Researcher: The surface this nanobody covers combines a partly hydrophobic helix, neighbouring loops and a few strand residues. It belongs to a putative SnoaL-like aldol condensation-catalyzing enzyme from Streptomyces.

Target: MSTPEQNRELVLTAFDTLFGKRDYEAAQEFWSEDYRQHSRHIPPGREGLFDLVRALPATLRYDNQLAVAEGDYVMLYGRYSGTGDAAAVVADVVHVENGRLTEHWDVWEDEASRAESASGLPMFGDHFPPDRAG

Starting nanobody: QVQLQESGGGLVQPGGSLRLSCAASGFTDSISTMSWVRQAPGEGREWVSSITVSNDDIYYADSVKGRFTIARDNVKNTLYLLMDSLKSDDTAVYYCARFDKNPGTVTLSWGQGTQVTVSS

Predicted complex (target, then binder):
């Protein structure tokens, strides 16, 4: 049985392997064959997730601000950028079993510019993104 | 629903050229990114090129940079891939992929693919 800290490190390594390195062969060792996801944005299964990443530019980048683990769950607060007008600020929840990522949920929002922020504070890090074109 | 149809594939000799097209129907209000992705026999899918809609930023995989050109025609809702200096390693089924951003959702759509064969 892995500890919460081991689960946290596993998930961060898996995210870097897939989204950072785009190493799909290595990523298959992290995501289980019966992986399920509840994202409104990602097609079903491990193949659906990998195909999503394959359809994105090589400039895709994931930046993590916070990762916390409880039992067999890891929650991440991060930013996916490099794919379009606005980065996505995403809370990801991942279930870990037998050293593999088995189930995933997320909530996603476009990163607010300064003009879009009701609070005057950025959603991610210390800086606002530039205003959207158009 | 968005439907994508690739065309323009075929058999070509090494050093030759092809132009692929991807026609979209079932339009949405917003498109974020359009991409070409290929799959060679016995291999996984490989990203080839992308163009973002908002600012026309263009991206290429290292393996095709300088030989392939992506373009779009927003009046016709058509994505193109001009392939020059084709090599046998370019043999693959080429897929069009499209991200459509609508209020509250993002949708990934794939076409059926078009076969490109570079004979040696």

Modeller: Every structure and binding change here is computed, not measured. Numbering runs sequentially along each chain, without an antibody scheme. Each candidate is compared with its parent, the best design so far.

Researcher: Is the CDR2 candidate N55S stronger or weaker than the parent?

Modeller: Neither; predicted binding is about equal, so the parent stays. Asn55 only grazes target Asp85, and serine finds no steady partner. Binder Asp57 gains a salt bridge to target Arg132, while binder Ser54 loses its hydrogen bond to Asp85.

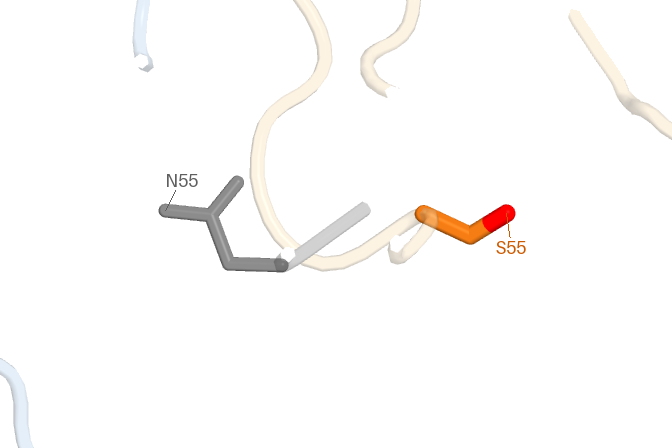
N55S, with the old binder laid onto the new pose; close-ups show old side chains gray, new ones orange and any target residues blue. In every panel, a dashed line is a polar contact in that particular model; the description keeps to bonds found in a majority of the models.

Researcher: What is the expected outcome of F99Y, in CDR3?

Modeller: Probably improved binding, and it carries forward. Phe99 rests against target Leu52, Ala55 and Leu56; tyrosine keeps the two leucines. Either ring suits that hydrophobic patch, and the contacts don't explain the gain.

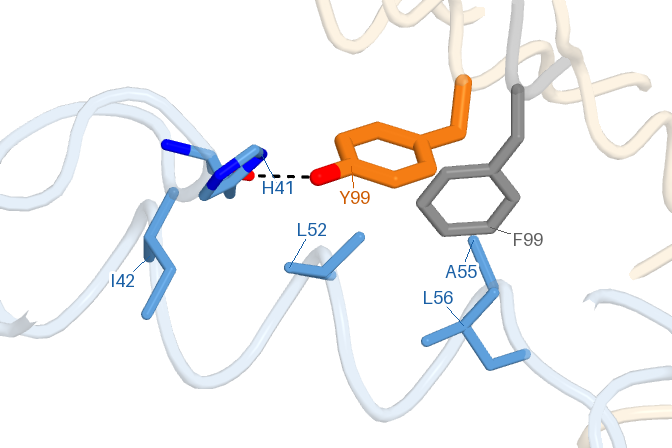
F99Y beside target Leu52, Ala55 and Leu56.

Researcher: Is the binder improved by S35R, in CDR1?

Modeller: It appears not; predicted binding worsens sharply. Ser35 hydrogen-bonds to the backbone of target Ala55. With arginine the complex cannot be modelled reliably, perhaps because the long side chain lacks room.

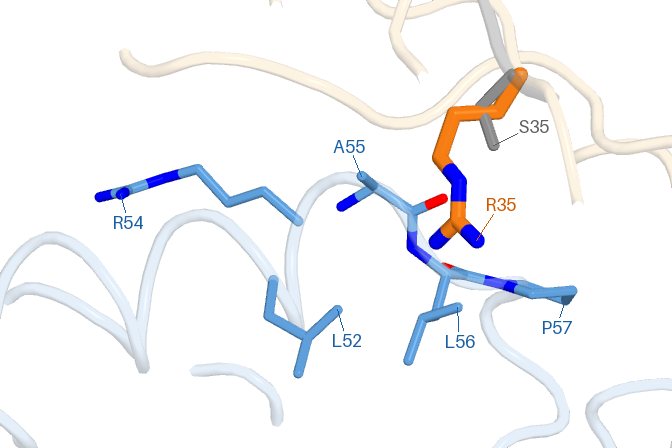
S35R laid onto the parent's pose, near target Arg54, Ala55 and Leu56.

Researcher: Does Y59T, in CDR2, improve binding, or is it a liability?

Modeller: It's a predicted liability. Tyr59 lies against target Pro57, Thr59 and Thr83 and hydrogen-bonds to the target's Gly84 backbone. Threonine merely brushes the first two, apparently too short to span these loops.

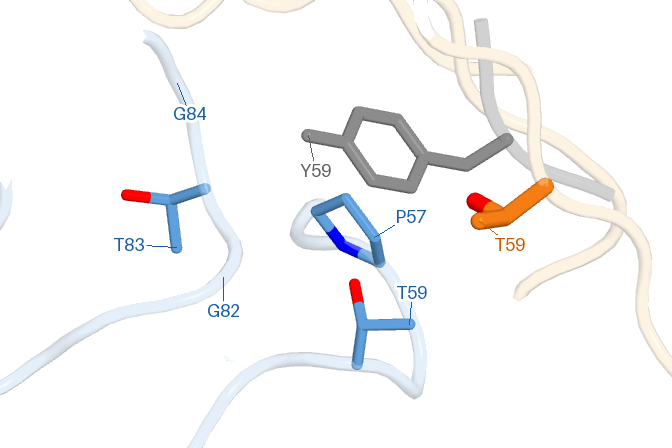
Y59T near target Pro57, Thr59, Thr83 and Gly84.

Researcher: Would the CDR3 swaps K101R+G104N improve our hit?

Modeller: Yes, a predicted improvement, and both carry forward. In the parent, Lys101 pairs with target Asp85; arginine instead forms a salt bridge with target Asp110 and lies against target Trp108, plausibly helped by its flat, charged tip. Binder position 104 skims target Arg40 either way, while binder Pro103 gains a backbone hydrogen bond to it. Neither swap can be credited alone.

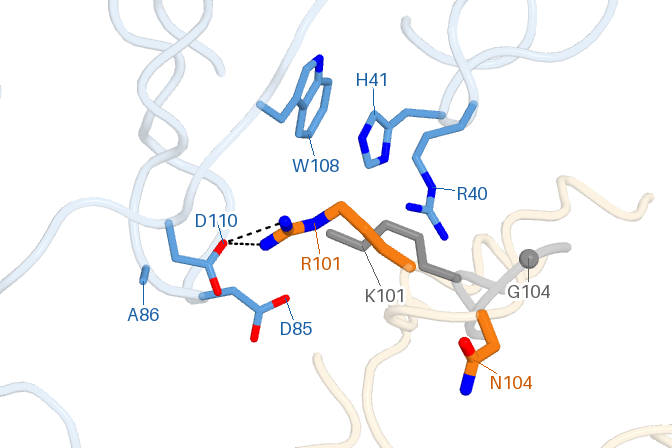
K101R+G104N near target Arg40, Asp85, Trp108 and Asp110.

Researcher: Does L108V, in CDR3, make a stronger binder or a weaker one?

Modeller: A much weaker one, by prediction. Leu108 nestles against target Pro43, Asp51 and Leu52, whereas valine reaches only Leu52. Two hydrogen bonds to target Gly84 also disappear. Hydrophobicity without reach seems insufficient.

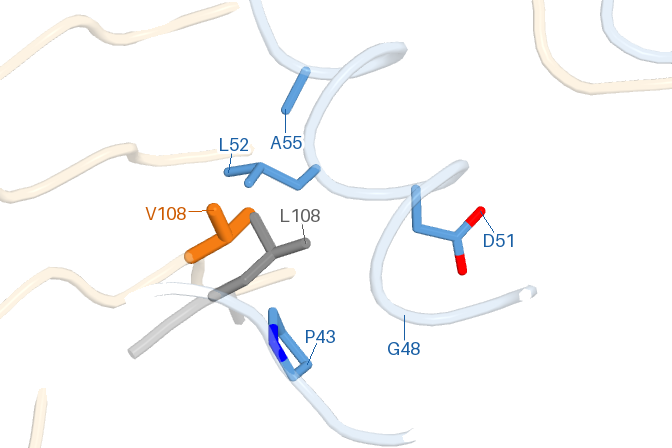
L108V beside target Pro43, Asp51 and Leu52.

Researcher: What should we expect from N102Y, also in CDR3?

Modeller: Probably diminished binding. Asn102 hardly meets target Arg40, and tyrosine only grazes target Asp110. The binder shifts, however, gaining some contacts but losing hydrogen bonds to target Gly84, so the cost may be indirect.

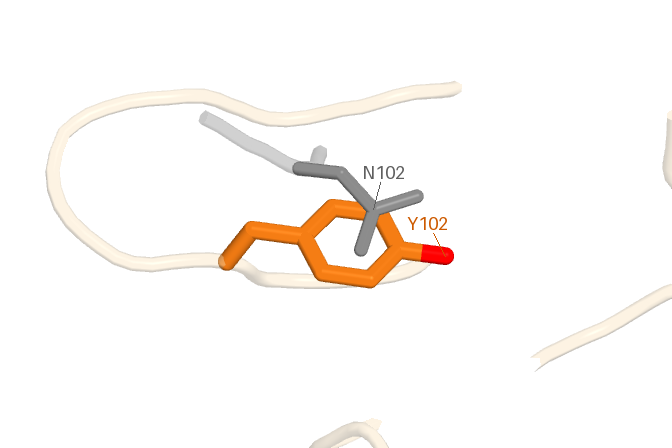
N102Y on the binder.

Researcher: Is the binder improved by R101T?

Modeller: It appears not; modelled binding worsens. Short, neutral threonine loses arginine's contacts with target Trp108 and Asp110, suggesting that length and positive charge matter here.

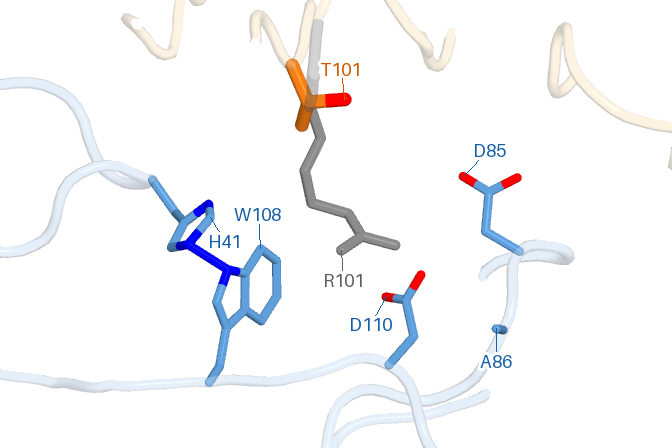
R101T near target Trp108 and Asp110.

Researcher: Does D57W+L108T help, or is it a liability?

Modeller: It's a large predicted liability. In CDR2, Asp57 skims target Gly84, and tryptophan makes no lasting contact. Thr108 only brushes target Pro43 and Leu52, where leucine sits snugly. Binder Trp47 and Tyr59 lose contacts too. This echoes L108V, though either swap could contribute.

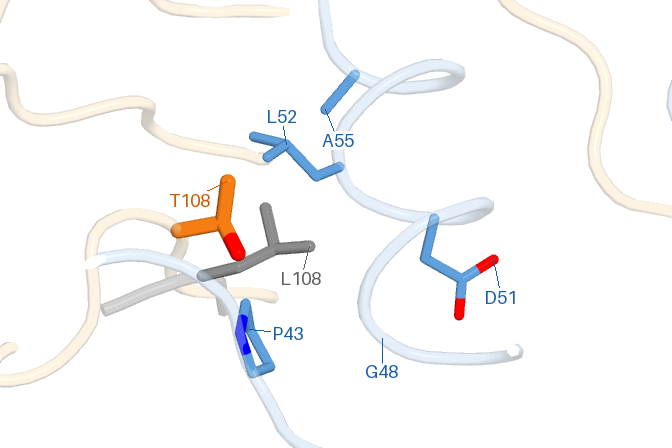
L108T beside target Pro43, Asp51 and Leu52.

Researcher: Would replacing the parent with I31R+N55S improve our hit?

Modeller: Yes, a computed improvement, making this the new parent. In CDR1, Ile31 scarcely reaches target Asp85, while arginine forms salt bridges with both target Asp85 and Asp110. Ser55 loses asparagine's hydrogen bond to the target's Gly84 backbone. Among other rearrangements, binder Thr33 and Thr107 gain hydrogen bonds and Tyr59 loses one. Charge pairing is the likelier explanation, since N55S alone looks neutral, albeit in an earlier parent.

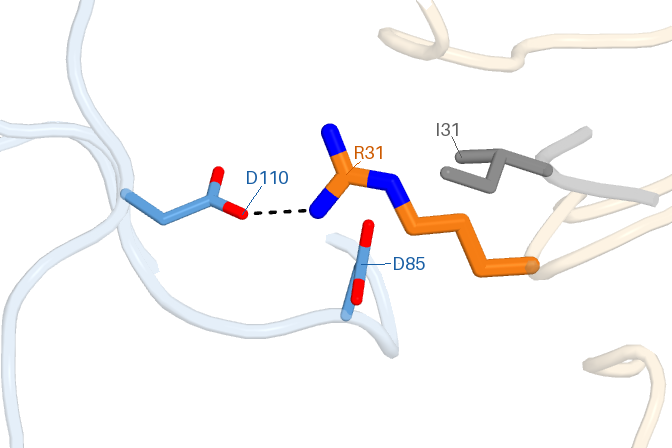
I31R near target Asp85 and Asp110.

Researcher: Is the CDR2 candidate S50Q stronger or weaker?

Modeller: Far weaker, as modelled. Ser50 sits against target Pro57, and glutamine leaves no trustworthy placement for the binder. Crowding is a plausible cause.

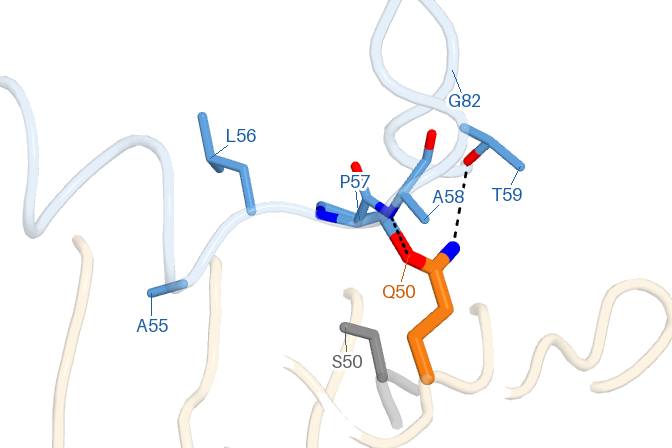
S50Q near target Leu56, Pro57 and Ala58.

Researcher: What is the expected outcome of Y99V?

Modeller: Probably diminished binding. Like tyrosine, valine touches target Leu52 and Leu56, but it presumably fills the space less fully. Surrounding contacts rearrange, with binder Thr107 losing its hydrogen bond to target His41.

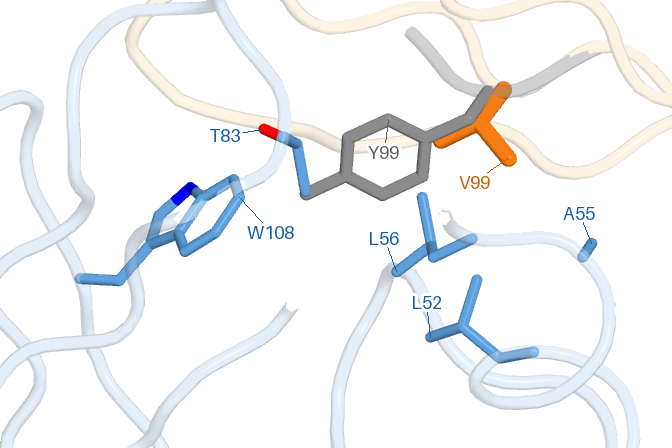
Y99V beside target Leu52, Leu56 and Thr83.

Researcher: Is the binder improved by Y99K?

Modeller: It appears not; predicted binding falls steeply. Lysine keeps target Leu56 but loses Leu52, and the hydrogen bond to target His41 goes again. Placing a charge against leucines probably adds to the cost of losing the ring.

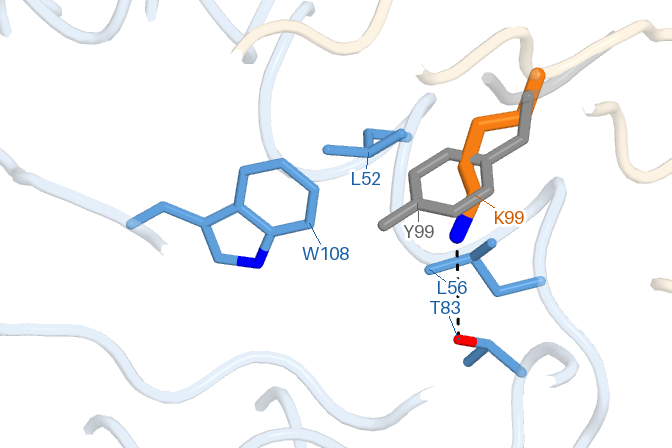
Y99K beside target Leu52, Leu56 and Trp108.

Researcher: Does R31K+T33I, in CDR1, help or hurt?

Modeller: Neither; it's predicted to be roughly neutral, so the parent stays. Lys31 keeps the salt bridge to target Asp110 but not Asp85. Ile33 trades threonine's hydrogen bond to the target's Thr83 backbone for packing against that residue. Binder Tyr59 regains contacts, possibly offsetting the losses.

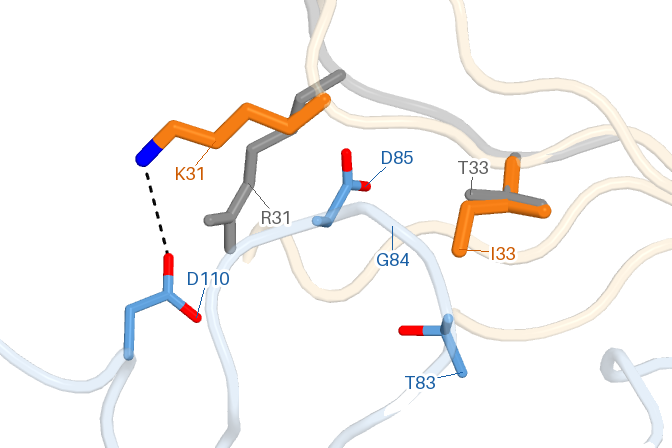
R31K+T33I near target Thr83, Asp85 and Asp110.

Researcher: Would T52S, in CDR2, improve our hit?

Modeller: Yes, a predicted improvement, and it is kept. Threonine and serine both rest against target Gly84. Dropping a methyl group may ease the fit, but the contacts reveal no reason.

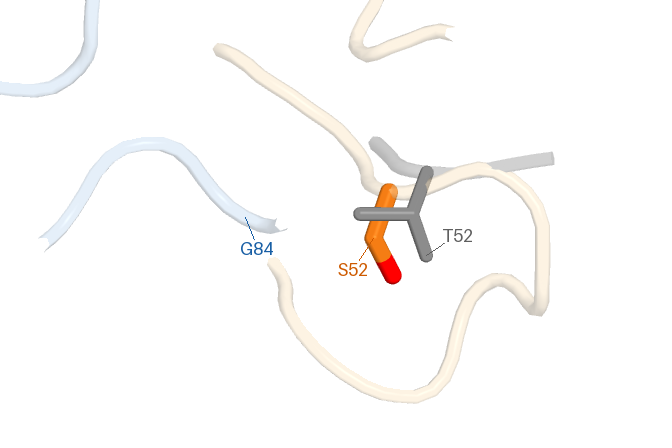
T52S beside target Gly84.

Researcher: Which design is best overall?

Modeller: The one carrying I31R+T52S+N55S+F99Y+K101R+G104N. It is predicted to bind far better than the start, with a confidently modelled interface.

Final nanobody: QVQLQESGGGLVQPGGSLRLSCAASGFTDSRSTMSWVRQAPGEGREWVSSISVSSDDIYYADSVKGRFTIARDNVKNTLYLLMDSLKSDDTAVYYCARYDRNPNTVTLSWGQGTQVTVSS

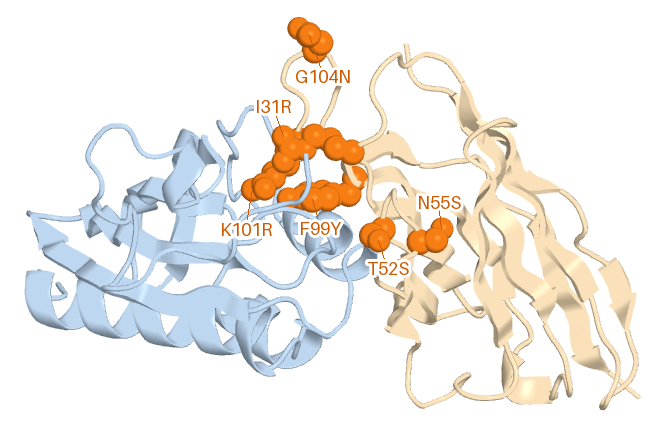
The final complex, target pale blue and binder pale orange, with side chains that differ from the start as orange spheres.

Researcher: What does this target want from a binder?

Modeller: The predictions favor a hydrophobic centre with positive charge alongside. Binder Tyr99 and Leu108 cover the patch formed by target Pro43, Leu52 and Leu56. Long, positive side chains at binder positions 31 and 101 meet target Asp110, with Arg31 also reaching target Asp85. Binder Tyr59 spans the loops around target Pro57 and Gly84, and small serines suit binder positions 35, 50 and 52. Framework Arg45, Trp47 and Trp110 contact the target between Asp51 and Ala58, though no swap tests them.

On the binder, the predictions argue against bulk at 35 or 50, tyrosine at 102, shorter side chains at 59, 101 or 108, and losing the ring at 99, especially for a positive charge.